Reading a nanobody's interface with NusB

Our starting design is a 122-residue nanobody that sits against a largely helical face of the transcription antitermination protein NusB from Ureaplasma. Every structure and outcome here is a computer prediction, and none has been measured at the bench.

Target: MKQVLSQRQKRIKLFQFIYSYIMYKVDHQRALDRAVEMFSEGLDWLPAAEYYLENQKTLVTEIQPYLKDGWIWERLPYAEQALMLAILSESKTLKTPKSIIINEAVEIIKDFCDLKSYKYINSVLDAILK

Starting nanobody: QVQLQESGGGSVQAGGSLTLSCAASGYTDSIKLMGWFRQAPGKENEGVAAIRISDGFTTYADSVKGRFTISRDNAKDTVYLRMNSLKPEDTAIYYCASFAIDRARGRLYSYWGQGTQVTVSS

Predicted complex (target, then binder):
Amino acid sequence: MKQVLSQRQKRIKLFQFIYSYIMYKVDHQRALDRAVEMFSEGLDWLPAAEYYLENQKTLVTEIQPYLKDGWIWERLPYAEQALMLAILSESKTLKTPKSIIINEAVEIIKDFCDLKSYKYINSVLDAILK
Amino acid sequence: QVQLQESGGGSVQAGGSLTLSCAASGYTDSIKLMGWFRQAPGKENEGVAAIRISDGFTTYADSVKGRFTISRDNAKDTVYLRMNSLKPEDTAIYYCASFAIDRARGRLYSYWGQGTQVTVSS
């Protein structure tokens, strides 16, 4: 049975797209091509990738007030940066309910982030999601 | 700028067929991917089918695979969604979308049609 890409799998794909962009400092023109290539499957999530590429700085500006005192965005691990950016981009485009997004963020933390980051990421997401 | 015009929606009995079309106009040379989305009442927007312009590669949601076919008329910048063996669950507003890269501005743009209703009666 061919598996339908679940919303979780597509969310992880968006996280990986953003993580790779940040970590490897992908050329922006190359990132546009990669978005089309990666999201030709999982088409319903291409708008979230588009939103991220267009709104990167704005998204950071929206997150930054909710970081713990003394924390600087640029010093956060890239996986945590990518997670928050992916989740906020999903929220802005796919309208996934907040309770579902927060539960799904935990699963990404387990697989891709330091598990000790759970509480602070959850707190930030709870504050920025509607 | 790209404009999309859908047509072909309507009502049909379960087991029937419809073909949707979507004509693109404007700056269509920048389009890299075209596809169909649908939204049923109370449900999230679902990507149904897509065709990549560069090589004609097609993808489908598992719920429609084997029943729906996306194709493109290269000469007319038009994509079609042939829907066979329709089920009540296929009832939705269907939206055509195109995804274009503007190299000069460094942006990926999405363009969307107004939507066309498809209703499948049991």

Numbering runs sequentially along each chain, without an antibody scheme. The nanobody's Leu33, Phe37, Ala50 and Phe99 gather around NusB's Leu43, while its third binding loop, CDR3, makes polar contacts with NusB's His28, Gln29, Asp33, Glu50 and Glu54. All mutations are in the nanobody. Each mutant is made from and compared with the incumbent, the best design so far.

What does Thr59→Arg/Ile101→Trp/Leu108→Tyr do? Thr59 in CDR2 hydrogen-bonds to the backbone of target Ser40. In CDR3, Ile101 touches target Leu32 and Asp33, and Leu108 touches target Leu46 and Glu50.

Prediction: The mutant ranks far lower, with no reliable placement on NusB. Three larger side chains may crowd the interface, though none can be singled out.

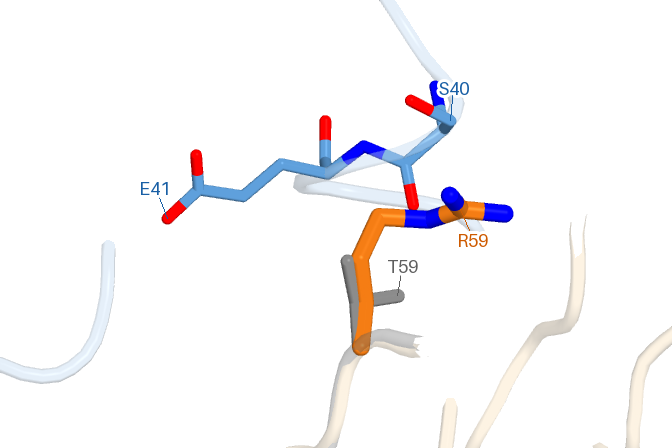
Thr59→Arg beside target Ser40 and Glu41, with the old side chain gray, the new one orange and target residues blue. Only one of the repeated predictions is pictured each time, with dashes for its possible hydrogen bonds; a bond that most other predictions lack is treated as absent in the text.

How about Arg103→Asn/Arg107→Tyr/Leu108→Trp, all in CDR3? The arginines form salt bridges with target Asp33 and Glu54 respectively, and Leu108 rests against target Leu46.

Prediction: Predicted binding is greatly reduced, and the pose is uncertain. Removing two positive charges that face an acidic surface is a plausible cause, as is the tryptophan's bulk.

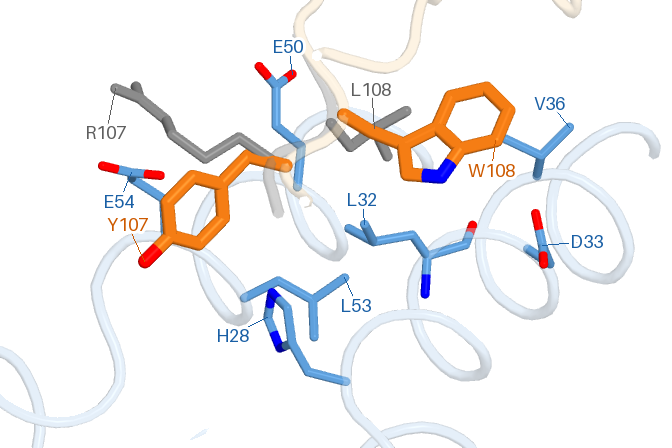
Leu108→Trp and Arg107→Tyr with target Leu32, Glu50 and Glu54.

What follows from Leu108→Tyr/Tyr109→Arg/Ser110→Met? All three original CDR3 residues meet target Glu50: Leu108 by packing, Tyr109 glancingly and Ser110 through hydrogen bonds.

Prediction: The modelled interaction gets much weaker, leaving no trustworthy contacts. Methionine lacks serine's hydroxyl, and an aromatic ring may fit poorly at 108.

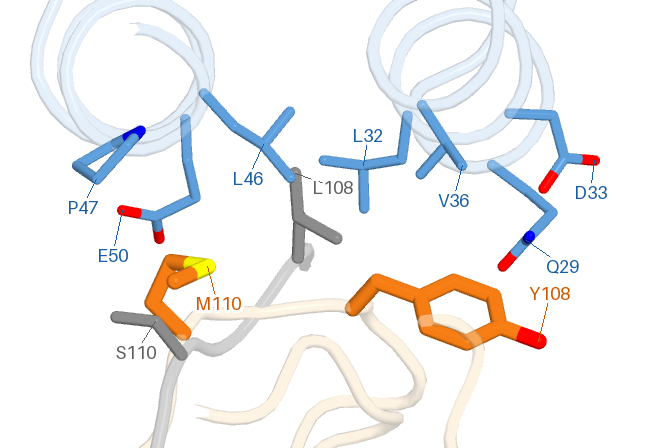
Leu108→Tyr and Ser110→Met with target Leu46, Pro47 and Glu50.

Where does Lys32→Ile/Gly106→Ala land? Lys32 in CDR1 lies against target Val36, and the backbone of Gly106 in CDR3 hydrogen-bonds to target His28.

Prediction: It ranks far lower and finds no convincing pose. The loop may need glycine's backbone freedom, but losing the lysine could also matter.

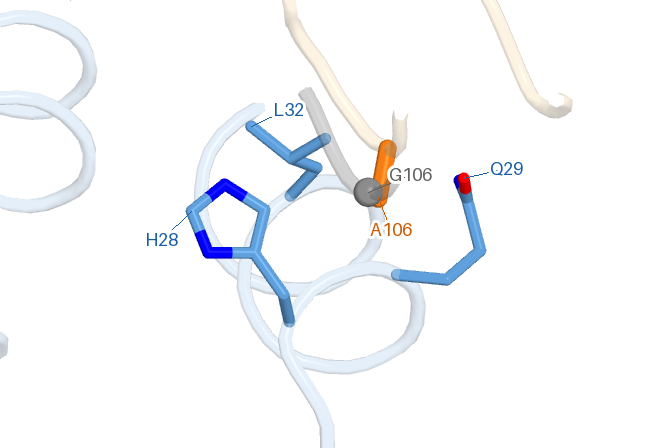
Gly106→Ala with target His28, Gln29 and Leu32.

And Arg52→Ser/Phe99→Thr/Arg107→Gln? Arg52 in CDR2 hydrogen-bonds to target Ser40, Phe99 in CDR3 covers target Leu43, Leu46 and Pro47, and Arg107 pairs with target Glu54.

Prediction: Predicted affinity is much lower, with no dependable structure. Giving up charge and nonpolar surface together probably costs too much.

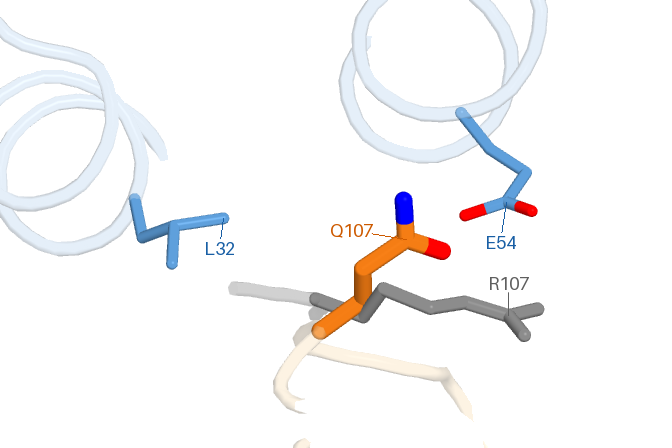
Arg107→Gln with target Leu32 and Glu54.

What happens with Ala50→Tyr alone? This small CDR2 residue touches target Leu43.

Prediction: The mutant ranks far lower. Tyr50 still touches target Leu43 and Phe57 gains target Glu41, while Ser110 loses its backbone bond to target Glu50. These contacts hardly explain so large a drop; perhaps the ring lacks room among its neighbours.

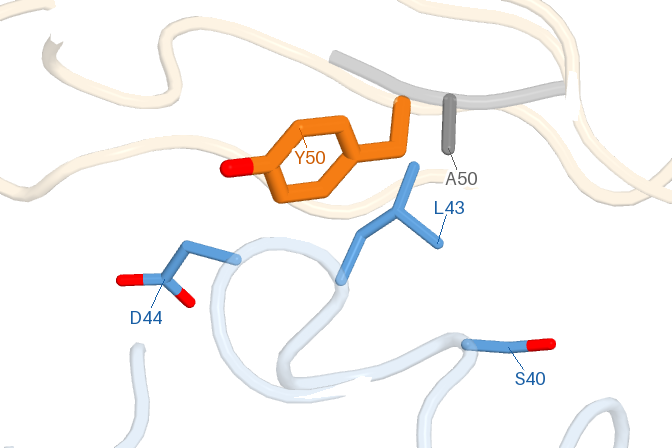
Ala50→Tyr with target Ser40, Leu43 and Asp44.

What if Phe99→Gln replaces the ring lying over target Leu43, Leu46 and Pro47?

Prediction: Predicted binding is sharply reduced. Gln99 reaches both leucines but misses the proline, and the nanobody's Ser110 loses its backbone bond. A polar amide likely suits this greasy patch poorly.

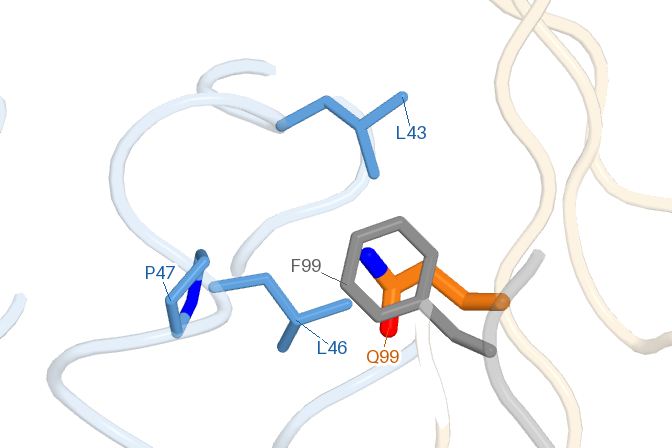
Phe99→Gln with target Leu43, Leu46 and Pro47.

What should we expect from Gly35→Asp/Arg52→His/Ser110→Asp? Gly35 in CDR1 only grazes target Leu43, while Arg52 and Ser110 hydrogen-bond to target Ser40 and Glu50 respectively.

Prediction: The modelled interaction gets far weaker, and the nanobody cannot be placed with any certainty. One new negative charge would sit near a leucine and the other near a glutamate, both probably unfavorable. Histidine also gives up most of arginine's positive charge.

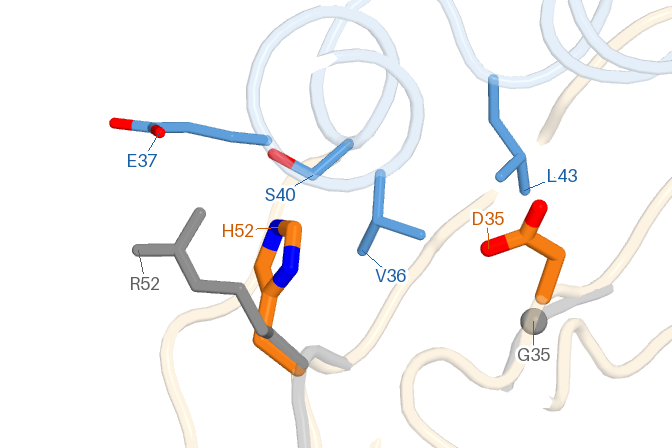
Arg52→His and Gly35→Asp with target Glu37, Ser40 and Leu43.

How does Phe99→Tyr fare, adding a hydroxyl to the ring that covers target Leu43, Leu46 and Pro47?

Prediction: Predicted binding is essentially unchanged, and the starting design remains the incumbent. Tyr99 keeps and loses the same contacts as glutamine does, so the contacts alone do not explain the difference. A largely nonpolar ring is presumably a better neighbour for leucines than an amide is.

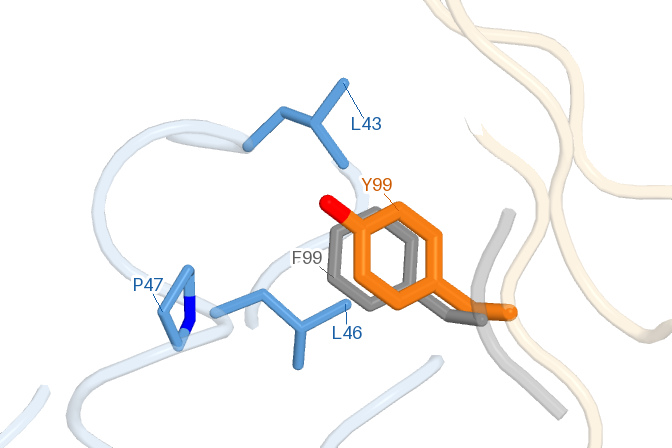
Phe99→Tyr with target Leu43, Leu46 and Pro47.

What comes of Gly35→Leu/Thr59→Ile/Ser110→Gly? Gly35 lies just within reach of target Leu43, Thr59 hydrogen-bonds to target Ser40 and touches target Glu41, and Ser110 bonds to target Glu50.

Prediction: This mutant ranks far lower, and the pose shifts. Ile59 now meets target Val36, Ser40 and Leu43, Leu35 brushes target Leu46 and Glu50, and the backbone of Gly110 bonds to target Glu54. Meanwhile the nanobody's Lys32 and Leu33 lose their packing. The new contacts apparently do not repay the loss of the original fit.

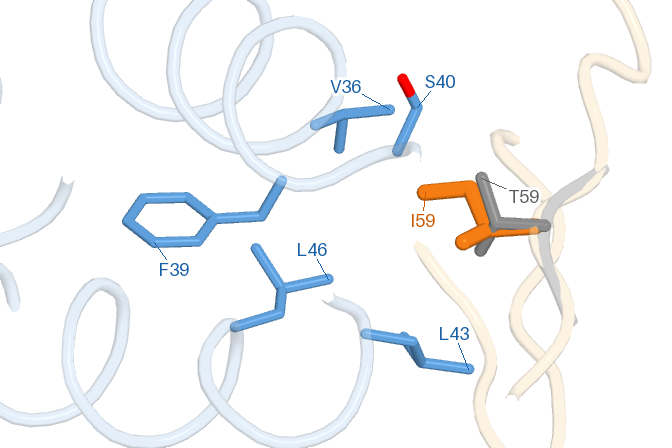
Thr59→Ile with target Val36, Ser40 and Leu43.

What about Phe99→Ala/Leu108→Ile? Phe99 lies over target Leu43, Leu46 and Pro47, and Leu108 sits against target Leu46 and Glu50.

Prediction: Predicted affinity is higher, and this mutant becomes the incumbent. Ala99 only skims the two leucines, while Ile108 reaches target Leu32 and Glu50 and makes a backbone hydrogen bond to the latter. Arg107 adds a salt bridge to target Glu50, and Trp112 meets target Asp44. Ala50 lets go of target Leu43, and Thr59 and Ser110 each lose a hydrogen bond. A small nonpolar residue at 99 and a differently branched one at 108 may let CDR3 settle better, but we cannot divide the credit.

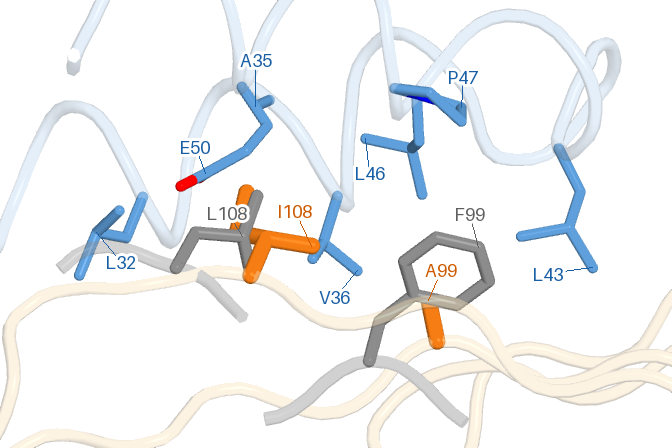
Leu108→Ile and Phe99→Ala with target Leu32, Leu43, Leu46 and Glu50.

How does this incumbent respond to Gly106→Glu? The glycine's backbone hydrogen-bonds to target His28.

Prediction: Predicted binding is greatly reduced, with no credible pose. Here the position is tested alone. Since the mutant containing Ala106 also drops, the loop may not tolerate a side chain here, and negative charge near an acidic surface could add to the cost.

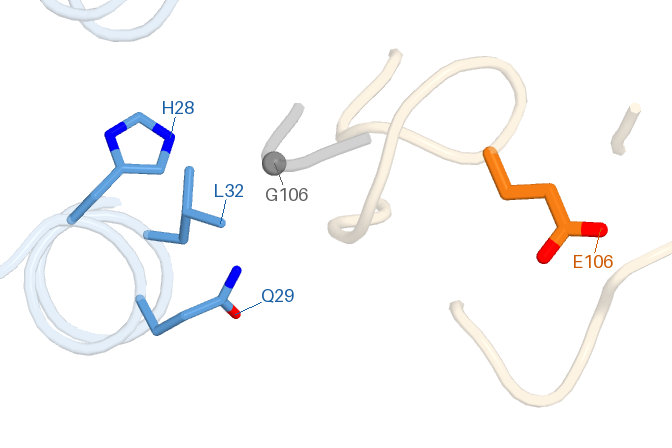
Gly106→Glu with target His28, Gln29 and Leu32.

Where does Leu33→Arg/Ala99→Ile take us? Leu33 in CDR1 rests on target Ser40 and Leu43, and Ala99 makes faint contact with target Leu43 and Leu46.

Prediction: It ranks far below the incumbent, and its placement is doubtful. Arginine may bury a charge against the leucine patch, and isoleucine may crowd the rearranged CDR3.

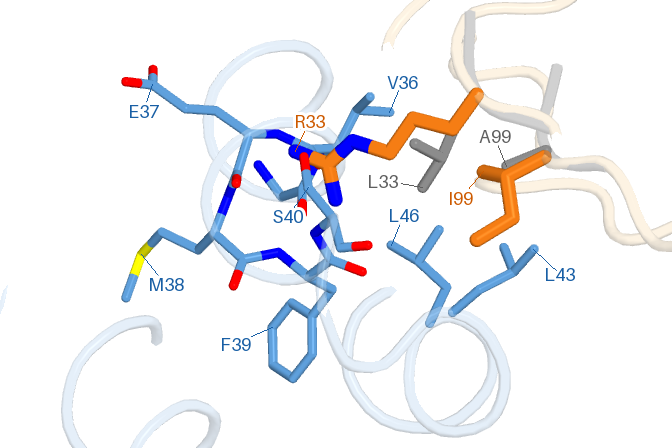
Leu33→Arg and Ala99→Ile with target Ser40, Leu43 and Leu46.

And Leu33→Phe by itself, at that same contact with target Ser40 and Leu43?

Prediction: The modelled interaction gets much weaker, and no reliable contacts can be read. Being nonpolar is evidently not enough; the site probably calls for leucine's size and shape.

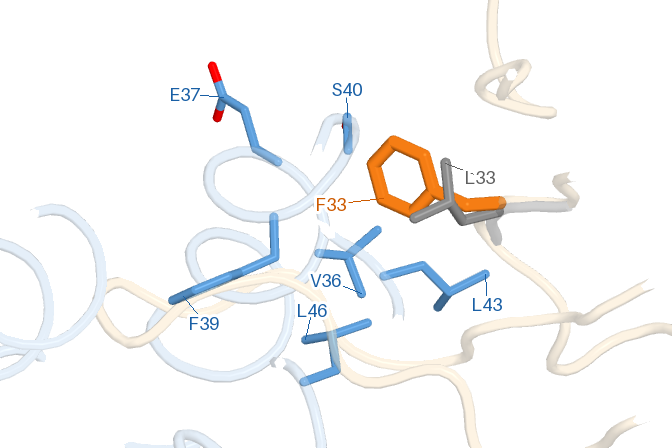
Leu33→Phe with target Val36, Ser40 and Leu43.

What does Ala50→Tyr do in a design carrying Ala99 and Ile108? Here Ala50 makes only light contact with target Ser40.

Prediction: Predicted binding is improved, and the mutation is carried forward. Tyr50 spreads across target Val4, Glu41, Gly42 and Leu43. Arg52 gains a salt bridge to target Glu37, and Thr59 and the framework's Asp62 engage target Gln3, although Trp112 leaves target Asp44. The same mutation ranks far lower in the starting design, so its effect depends on its surroundings. The two CDR3 mutations may have opened room for the ring.

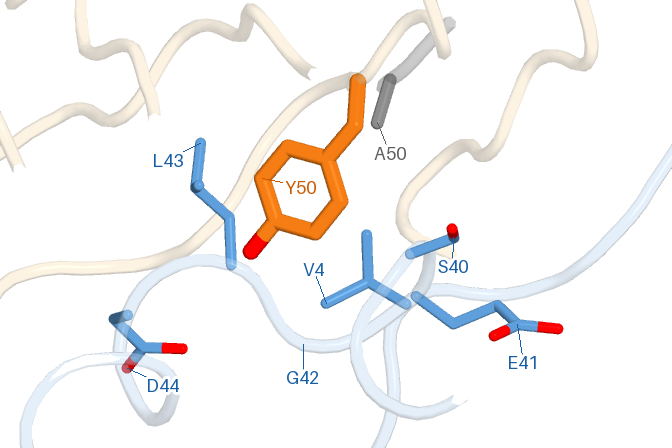
Ala50→Tyr with target Val4, Glu41, Gly42 and Leu43.

What is the effect of Arg52→Lys/Phe57→Val/Ser110→Thr? In CDR2, Arg52 pairs with target Glu37 and hydrogen-bonds to target Ser40, and Phe57 lies against target Lys2 and Glu41. Ser110 now just grazes target Pro47.

Prediction: The mutant ranks higher and takes over as incumbent. Lys52 keeps the salt bridge, despite sitting near the like charge of target Lys2. Val57 still touches that target lysine, and Thr110 makes little contact. Thr58 gains a backbone-to-backbone hydrogen bond with target Lys2 and Ile108 picks up target Leu46, while Tyr50 loses target Gly42. Smaller CDR2 side chains may let NusB's N-terminal segment draw closer, though no one mutation is isolated.

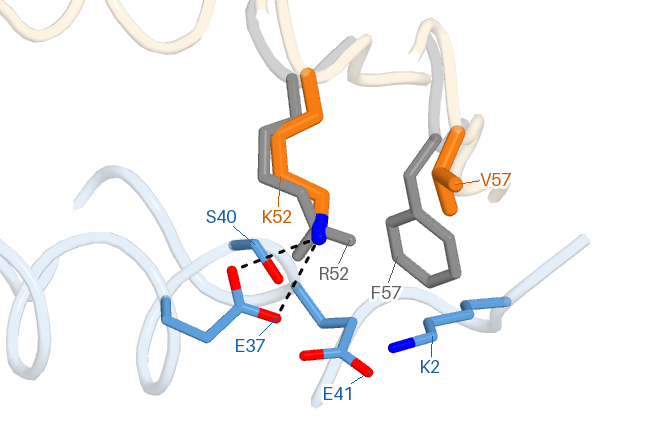
Arg52→Lys and Phe57→Val with target Lys2, Glu37, Ser40 and Glu41.

The best design overall therefore carries Ala50→Tyr/Arg52→Lys/Phe57→Val/Phe99→Ala/Leu108→Ile/Ser110→Thr. It ranks far higher than the start, and its interface is predicted with confidence.

Final nanobody: QVQLQESGGGSVQAGGSLTLSCAASGYTDSIKLMGWFRQAPGKENEGVAYIKISDGVTTYADSVKGRFTISRDNAKDTVYLRMNSLKPEDTAIYYCASAAIDRARGRIYTYWGQGTQVTVSS

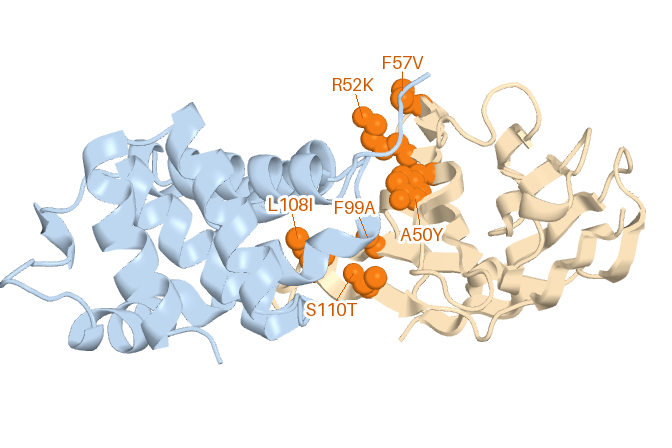
The final complex, with NusB pale blue, the nanobody pale orange and side chains that differ from the start as orange spheres.

What, then, does NusB want from a binder? The predictions favor positive side chains facing its acidic helices: Lys52 for target Glu37, Arg103 for target Asp33, and Arg107 for target Glu50 and Glu54. They favor well-fitted nonpolar packing, with Leu33 and Phe37 on target Leu43, and Ile101 and Ile108 around target Leu32. Glycine suits position 106, and tyrosine helps at 50 once Ala99 and Ile108 are in place. The backbone of Thr58 and Tyr60 extends the interface by pairing with NusB's N-terminal segment.

The predictions disfavor phenylalanine at 33, glutamine at 99 and glutamate at 106, each tested alone. Less certainly, because these mutations come in groups, they also argue against aromatic rings at 108, new acidic residues at 35 and 110, and removing the CDR3 arginines at 103 and 107.